# Tuning an antibody Fv against phosphoribosylglycinamide formyltransferase

The starting design was an antibody Fv that lay across acidic helices and neighbouring loops of an actinomycete phosphoribosylglycinamide formyltransferase. All structures and binding effects described here were computed by a structure prediction model, not measured at the bench.

Target: MAIDPTSKHPILERVRALAFAYPDVTEKVSHGRPTFRTTSVFVYFGGGVKGGDQFDLSIIVKCESAEEQRACELEPRYFHPAYLGPAGWVGFDLSSDRKDKADSDVWAEAAELIDCSYRVTAPKRAIARLDAGEGPDLGVQQWN

Starting design: VH: QVQLQESGPGLVKPSETLSLTCTVSGFFSRLFRFHWVRQAPGKGLEWLGVITLRGRTKYNTPFTSRLTISVDTSKNQFSLKLSSVTAADTAVYYCARSFPFSIRHWGQGTLVTVSS VL: EIVLTQSPDFQSVTPKEKVTITCRASQSVDTSLHWYQQKPDQSPKLLIKHASTLESGIPSRFSGSGSGTDFTLTINSLEAEDAATYYCQQSTYLGLTFGQGTKLEIK

Folding the sequences together gives this model.
Amino acid sequence: MAIDPTSKHPILERVRALAFAYPDVTEKVSHGRPTFRTTSVFVYFGGGVKGGDQFDLSIIVKCESAEEQRACELEPRYFHPAYLGPAGWVGFDLSSDRKDKADSDVWAEAAELIDCSYRVTAPKRAIARLDAGEGPDLGVQQWN
Amino acid sequence: QVQLQESGPGLVKPSETLSLTCTVSGFFSRLFRFHWVRQAPGKGLEWLGVITLRGRTKYNTPFTSRLTISVDTSKNQFSLKLSSVTAADTAVYYCARSFPFSIRHWGQGTLVTVSS
Amino acid sequence: EIVLTQSPDFQSVTPKEKVTITCRASQSVDTSLHWYQQKPDQSPKLLIKHASTLESGIPSRFSGSGSGTDFTLTINSLEAEDAATYYCQQSTYLGLTFGQGTKLEIK
Repeated sequence: MAIDPTSKHPILERVRALAFAYPDVTEKVSHGRPTFRTTSVFVYFGGGVKGGDQFDLSIIVKCESAEEQRACELEPRYFHPAYLGPAGWVGFDLSSDRKDKADSDVWAEAAELIDCSYRVTAPKRAIARLDAGEGPDLGVQQWN
Repeated sequence: QVQLQESGPGLVKPSETLSLTCTVSGFFSRLFRFHWVRQAPGKGLEWLGVITLRGRTKYNTPFTSRLTISVDTSKNQFSLKLSSVTAADTAVYYCARSFPFSIRHWGQGTLVTVSS
Repeated sequence: EIVLTQSPDFQSVTPKEKVTITCRASQSVDTSLHWYQQKPDQSPKLLIKHASTLESGIPSRFSGSGSGTDFTLTINSLEAEDAATYYCQQSTYLGLTFGQGTKLEIK
């Protein structure tokens, strides 16, 4: 069952915390799911494969290139999202019931994906503010 | 077209710091992971640690007190410093790139000998 | 820490034979298990990714199988150029580990 956009699900709350650390971010519901955006979306919450599995506890993020997208999609937690996949977006499953990675490693990877998507989609002035230090403290030595 | 090249001194004295640099050319993405892996003569591969372009690191547990990996994005380089070396640190040192964690691209390796 | 144990450590093999190398993980790594070939004085070379996916440019005589804790690399008709050391590597957790290696020599 799809996550209610007004939900306080712990995974969605953590995505909110990551996304809202970036300059000029707002949240908006689009097609029944939370999205995070500046002038354009950089994170969708929830999605699935066309005619396939649904990943209600996932993020969908923009890749810099088709090569990056294809490389991501070879990894177990990643998927080619319906409608957004052809446009260069990739899904990443945040579900904790997979038992394949430590929770901290999953969220470290999610943080990198969100940052990349922001930098691909956001206006130059927002990226300049991010480079000037207005953004999440991802920590050089906090990948534990 | 991706190339990685290790550089640094091939001889280091015991108790000193081993310092290496990897220069990366070709396609460069924020999602790539950059690794140091070493191989003592006649032994297997030993993963030392990883860094991202944003400077996030993780080190293999035995090395956490002696190892520093850093990145200089302006030079397309990442580096290794291993302090307080002994003869046990003699090895071929490889820099490598993964996405996310299968390691497709390897440098040619550089032998570092720790000797008096 | 996830320990990867390969078998055998060493095998002397005849060309055209089928060769099987195993890798056992101390806990489940799902399918995040990769295989590398290393020839003397060369860097490792990725053969198989994600347990069973053949890397581009690798001959089809190489194949991989398994999930969870038990994995197999198969060389279906050994060629002389396949004399090398083979390593498995897990990537389920940051803190990557390699198996101890399996050396193949030609009789």

Numbering runs sequentially along each chain, without an antibody scheme. Heavy CDR1 covered target Glu64 and Glu68, while heavy Arg54 and Arg56 paired with target Asp115 and Glu112. The light chain reached target Leu74, Glu75, Asp100 and Lys101, and both chains touched target Trp143.

## Around target Glu109 and Trp143

Light L94F was predicted to strengthen binding greatly. Leucine had touched only target Trp143, whereas phenylalanine also reached Ala108, probably filling the space between them better. The pose shifted, costing heavy Val50 and Thr52 their contacts with that tryptophan, but heavy Arg33, Arg54 and Lys58 gained salt bridges to target Glu109, Glu112 and Asp105, respectively. This mutant became the parent.

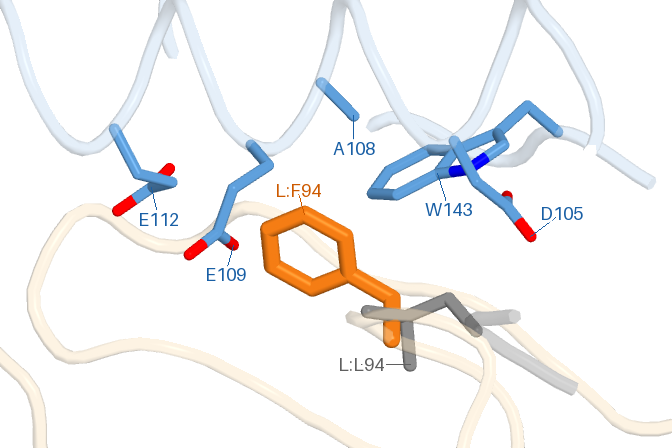
Light L94F near target Ala108 and Trp143, with the old side chain gray, the new one orange and target residues blue. Throughout, dashed lines are the polar contacts of just the one model drawn; the description keeps to bonds found in a majority of the models.

Combining heavy R33L, heavy T57N and light S32A sharply weakened predicted binding. In the parent, heavy Arg33 had paired with target Glu109, heavy Thr57 had hydrogen-bonded to the backbone of target Gln141, and light Ser32 to target Glu75. The mutant could not be placed reliably, and no single substitution could be blamed.

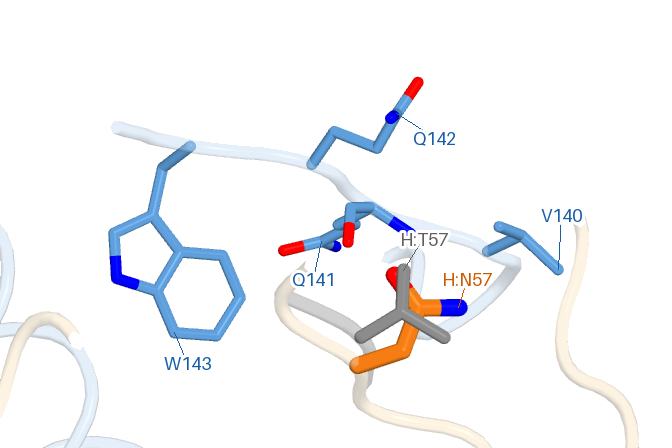
Heavy T57N laid onto the parent's pose, beside target Val140 to Trp143.

With light S91I, binding was predicted to weaken greatly. The serine's backbone had hydrogen-bonded to target Lys101, and the mutant had no dependable pose. Isoleucine keeps that backbone, so its branched, nonpolar side chain may have suited the polar surroundings poorly.

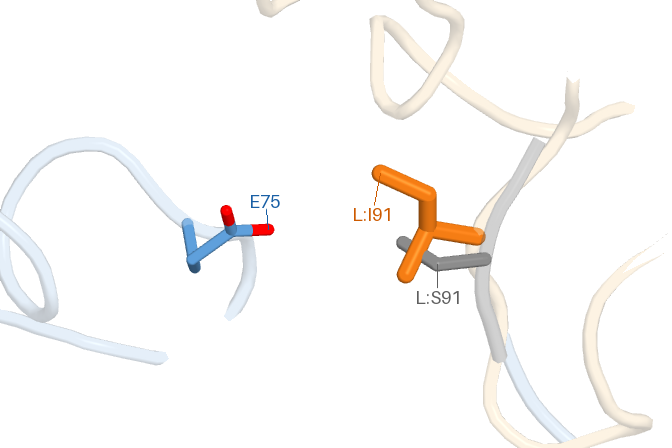
Light S91I laid onto the parent's pose, near target Glu75.

A mutant carrying heavy R56T, heavy Y59W and light Y93H left predicted binding about level, and the parent was kept. Heavy position 56 traded a salt bridge with target Glu112 for packing against Val140, while heavy position 59 lost only glancing contacts. Light Tyr93's broad packing, which included target Phe92 and Val106, gave way to a backbone hydrogen bond to target Asp105. In the shifted pose, new backbone hydrogen bonds from heavy Arg30 and Leu31 to target Glu68 may have offset the losses.

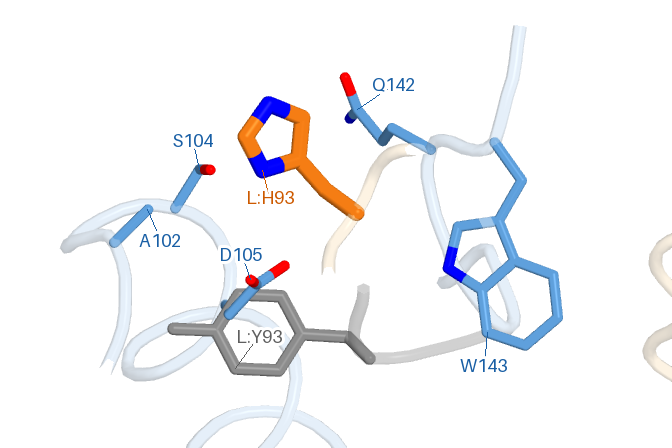
Light Y93H near target Asp105, Gln142 and Trp143.

Heavy R33F alone was predicted to weaken binding severely. It removed the charge that paired with target Glu109, and no convincing pose emerged. Both nonpolar replacements here had now appeared in poor mutants, suggesting that bulk could not substitute for charge.

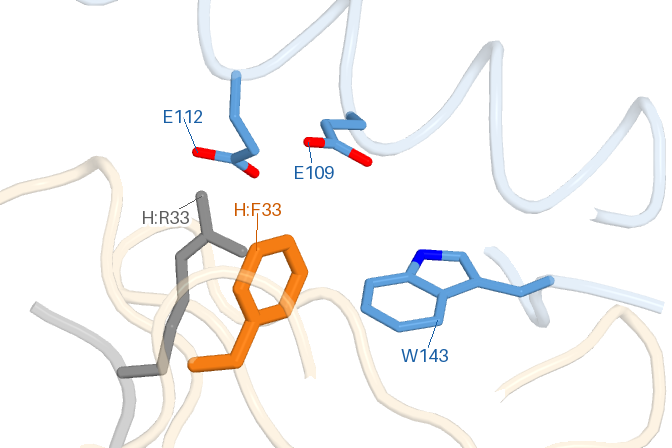
Heavy R33F with target Glu109, Glu112 and Trp143.

For light Y93R, the prediction was much weaker binding. Tyrosine had lain against target Arg77, Phe92, Lys101 and Val106, among others, but arginine only grazed the surface. The Fv moved, and heavy Arg33 lost target Glu109. Unlike tyrosine or histidine, arginine offered no ring, and nearby basic residues may have repelled it.

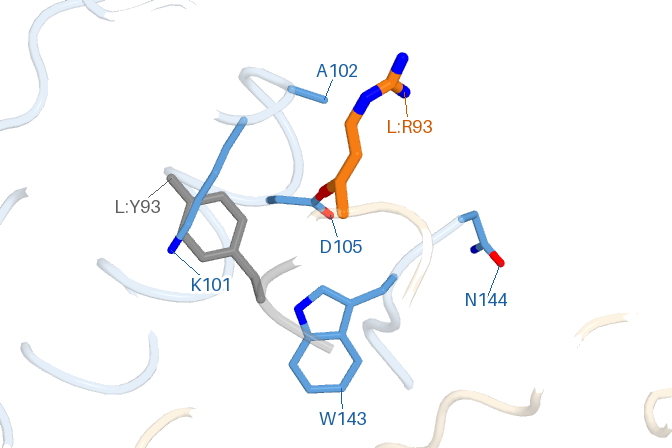
Light Y93R near target Lys101, Asp105 and Trp143.

Light F94E greatly weakened modelled binding. The ring's packing against target Ala108 and Trp143 was gone, with no trustworthy pose in its place. A carboxylate was probably a poor match for a nonpolar patch bordered by acids.

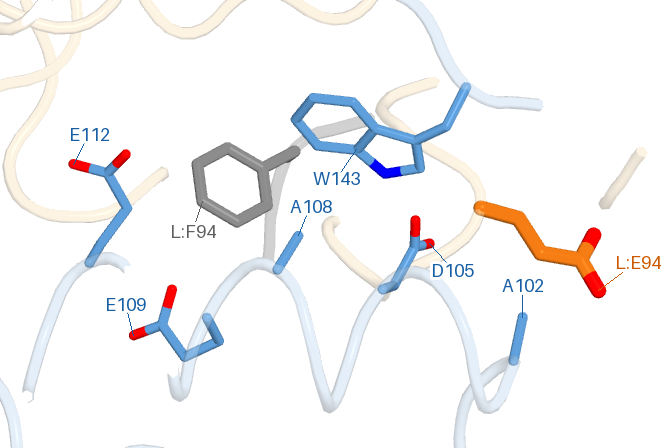
Light F94E laid onto the parent's pose, near target Ala108, Glu109 and Trp143.

## Around target Glu64, Glu68 and Glu75

Heavy R30S was predicted to strengthen binding, and this mutant became the parent. Arginine had formed a salt bridge with target Glu64 but sat close to target Arg119. Serine held the same glutamate through side-chain and backbone hydrogen bonds, plausibly gaining by shedding the repulsion.

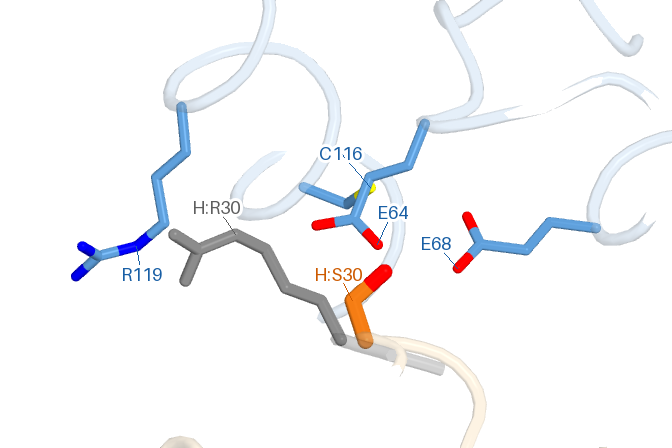
Heavy R30S with target Glu64, Cys116 and Arg119.

The next mutant joined the reversion heavy S30R to heavy L31R and light S91H, and predicted binding strengthened. Heavy Leu31 had simply rested against target Glu68 and Cys72, whereas arginine formed salt bridges to target Glu68 and Glu109 and a hydrogen bond to Tyr78. Light Ser91 by then had no steady contact, but histidine packed against target Glu75 and hydrogen-bonded to it. Heavy Arg30 recovered both its salt bridge and its like-charged neighbour, and the pose shifted.

New partners for the target's acids offered a likely explanation, though this mutant could not separate the contributions. All three substitutions were carried forward in the new parent.

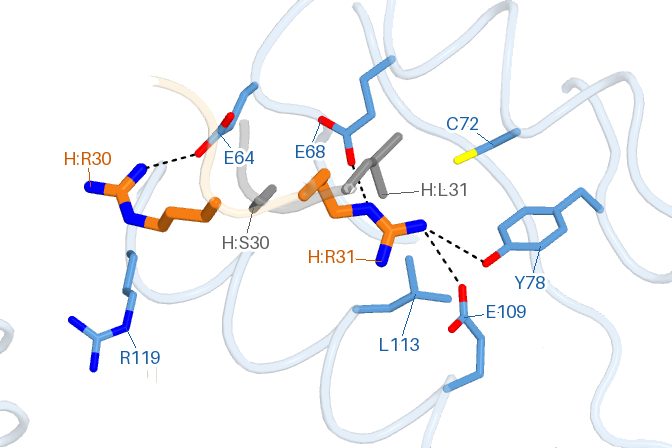
Heavy L31R and S30R among target Glu64, Glu68, Tyr78, Glu109 and Arg119.

Light H91N was predicted to weaken binding. Asparagine kept the hydrogen bond to target Glu75 but lost the packing against it, which suggested that histidine's ring mattered as well as its polarity.

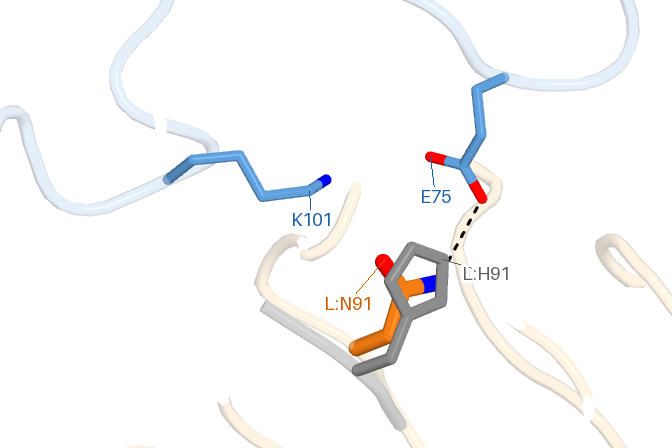
Light H91N beside target Glu75 and Lys101.

## The aromatic contacts and the serines flanking them

Together, heavy F28L, heavy F101L and light F94L made predicted binding far weaker. Heavy Phe28 had made no steady target contact, but heavy Phe101 had lain against target Glu75, Tyr78 and Glu109, and light Phe94 against target Ala108, Glu109, Glu112 and Trp143. The mutant's placement was uncertain. Losing the two contacting rings was the likeliest cause, consistent with the earlier gain from light L94F.

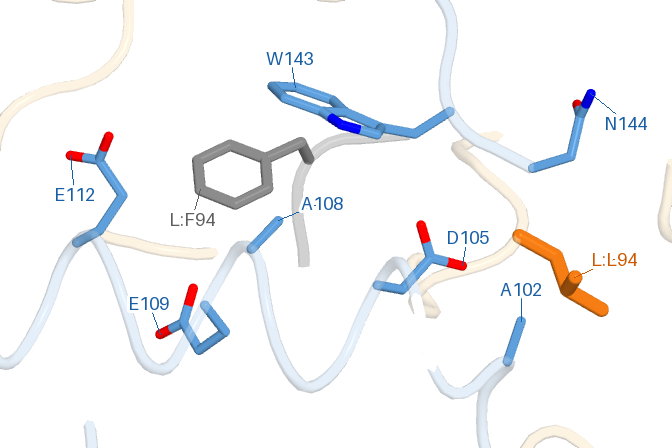
Light F94L laid onto the parent's pose, near target Ala108, Glu112 and Trp143.

Heavy S29D was predicted to weaken binding markedly. Serine had hydrogen-bonded to target Glu64, and the mutant found no reliable pose. Aspartate presumably set one negative charge against another where a donor had been.

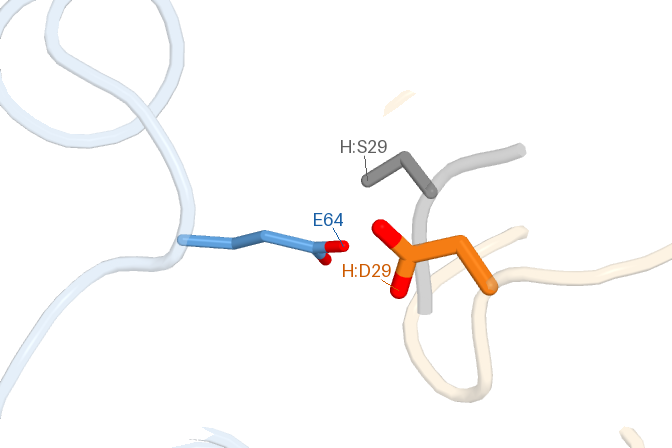
Heavy S29D beside target Glu64.

When light S32Y was introduced, modelled binding weakened steeply. Serine's hydrogen bonds to target Glu75 and Lys101 were replaced by packing against those residues and Pro76, and light Tyr93 lost its contact with target Glu75. The added surface apparently did not repay the lost hydrogen bonds.

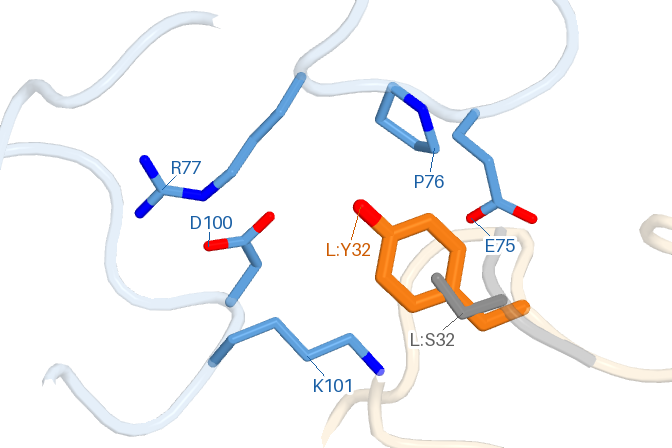
Light S32Y with target Glu75, Pro76 and Lys101.

Heavy F101R brought a large predicted weakening of binding. Arginine gained a salt bridge to target Asp105 but gave up the ring's packing against target Glu75, Tyr78 and Glu109. As the pose shifted, heavy Lys58 lost target Asp105, and heavy Arg33 switched from target Glu109 to Glu112. The extra charge seemed mostly to reshuffle existing pairs at the expense of packing.

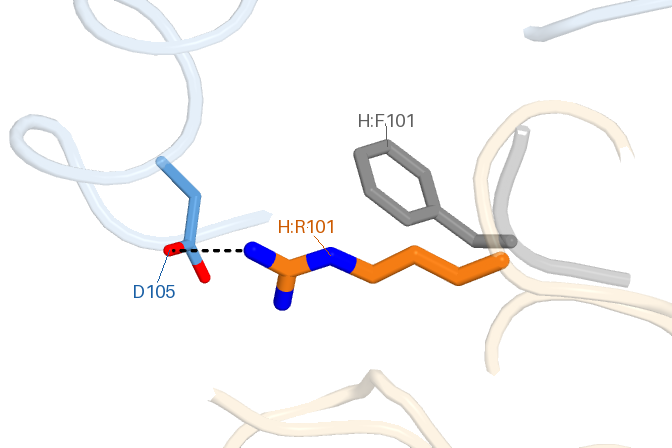
Heavy F101R beside target Asp105.

## The whole interface

The best design carried heavy L31R, light S91H and light L94F, and was predicted to bind far more strongly than the start, in a confidently modelled pose.

Best design: VH: QVQLQESGPGLVKPSETLSLTCTVSGFFSRRFRFHWVRQAPGKGLEWLGVITLRGRTKYNTPFTSRLTISVDTSKNQFSLKLSSVTAADTAVYYCARSFPFSIRHWGQGTLVTVSS VL: EIVLTQSPDFQSVTPKEKVTITCRASQSVDTSLHWYQQKPDQSPKLLIKHASTLESGIPSRFSGSGSGTDFTLTINSLEAEDAATYYCQQHTYFGLTFGQGTKLEIK

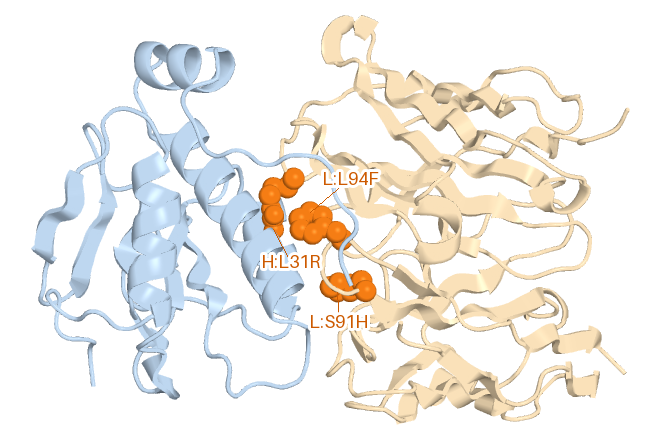
The final complex, with the target pale blue, the binder pale orange and side chains that differ from the start as orange spheres.

The predictions favored positive charges aimed at particular acids: heavy Arg31 at target Glu68 and Glu109, and heavy Arg33 at target Glu109. Heavy Arg54, Arg56 and Lys58 added further salt bridges, though their individual worth was not isolated. Aromatic rings at light 93, light 94 and heavy 101 supplied much of the packing. Hydrogen-bond donors suited target Glu64 and Glu75, with small serines preferred at heavy 29 and light 32 and histidine at light 91.

They disfavored acids at heavy 29 or light 94, nonpolar replacements at heavy 33 or light 91, and a bulky ring at light 32. Even on this acidic surface, arginine was not a general remedy: it fared worse than serine next to target Arg119, and far worse than the rings at light 93 and heavy 101.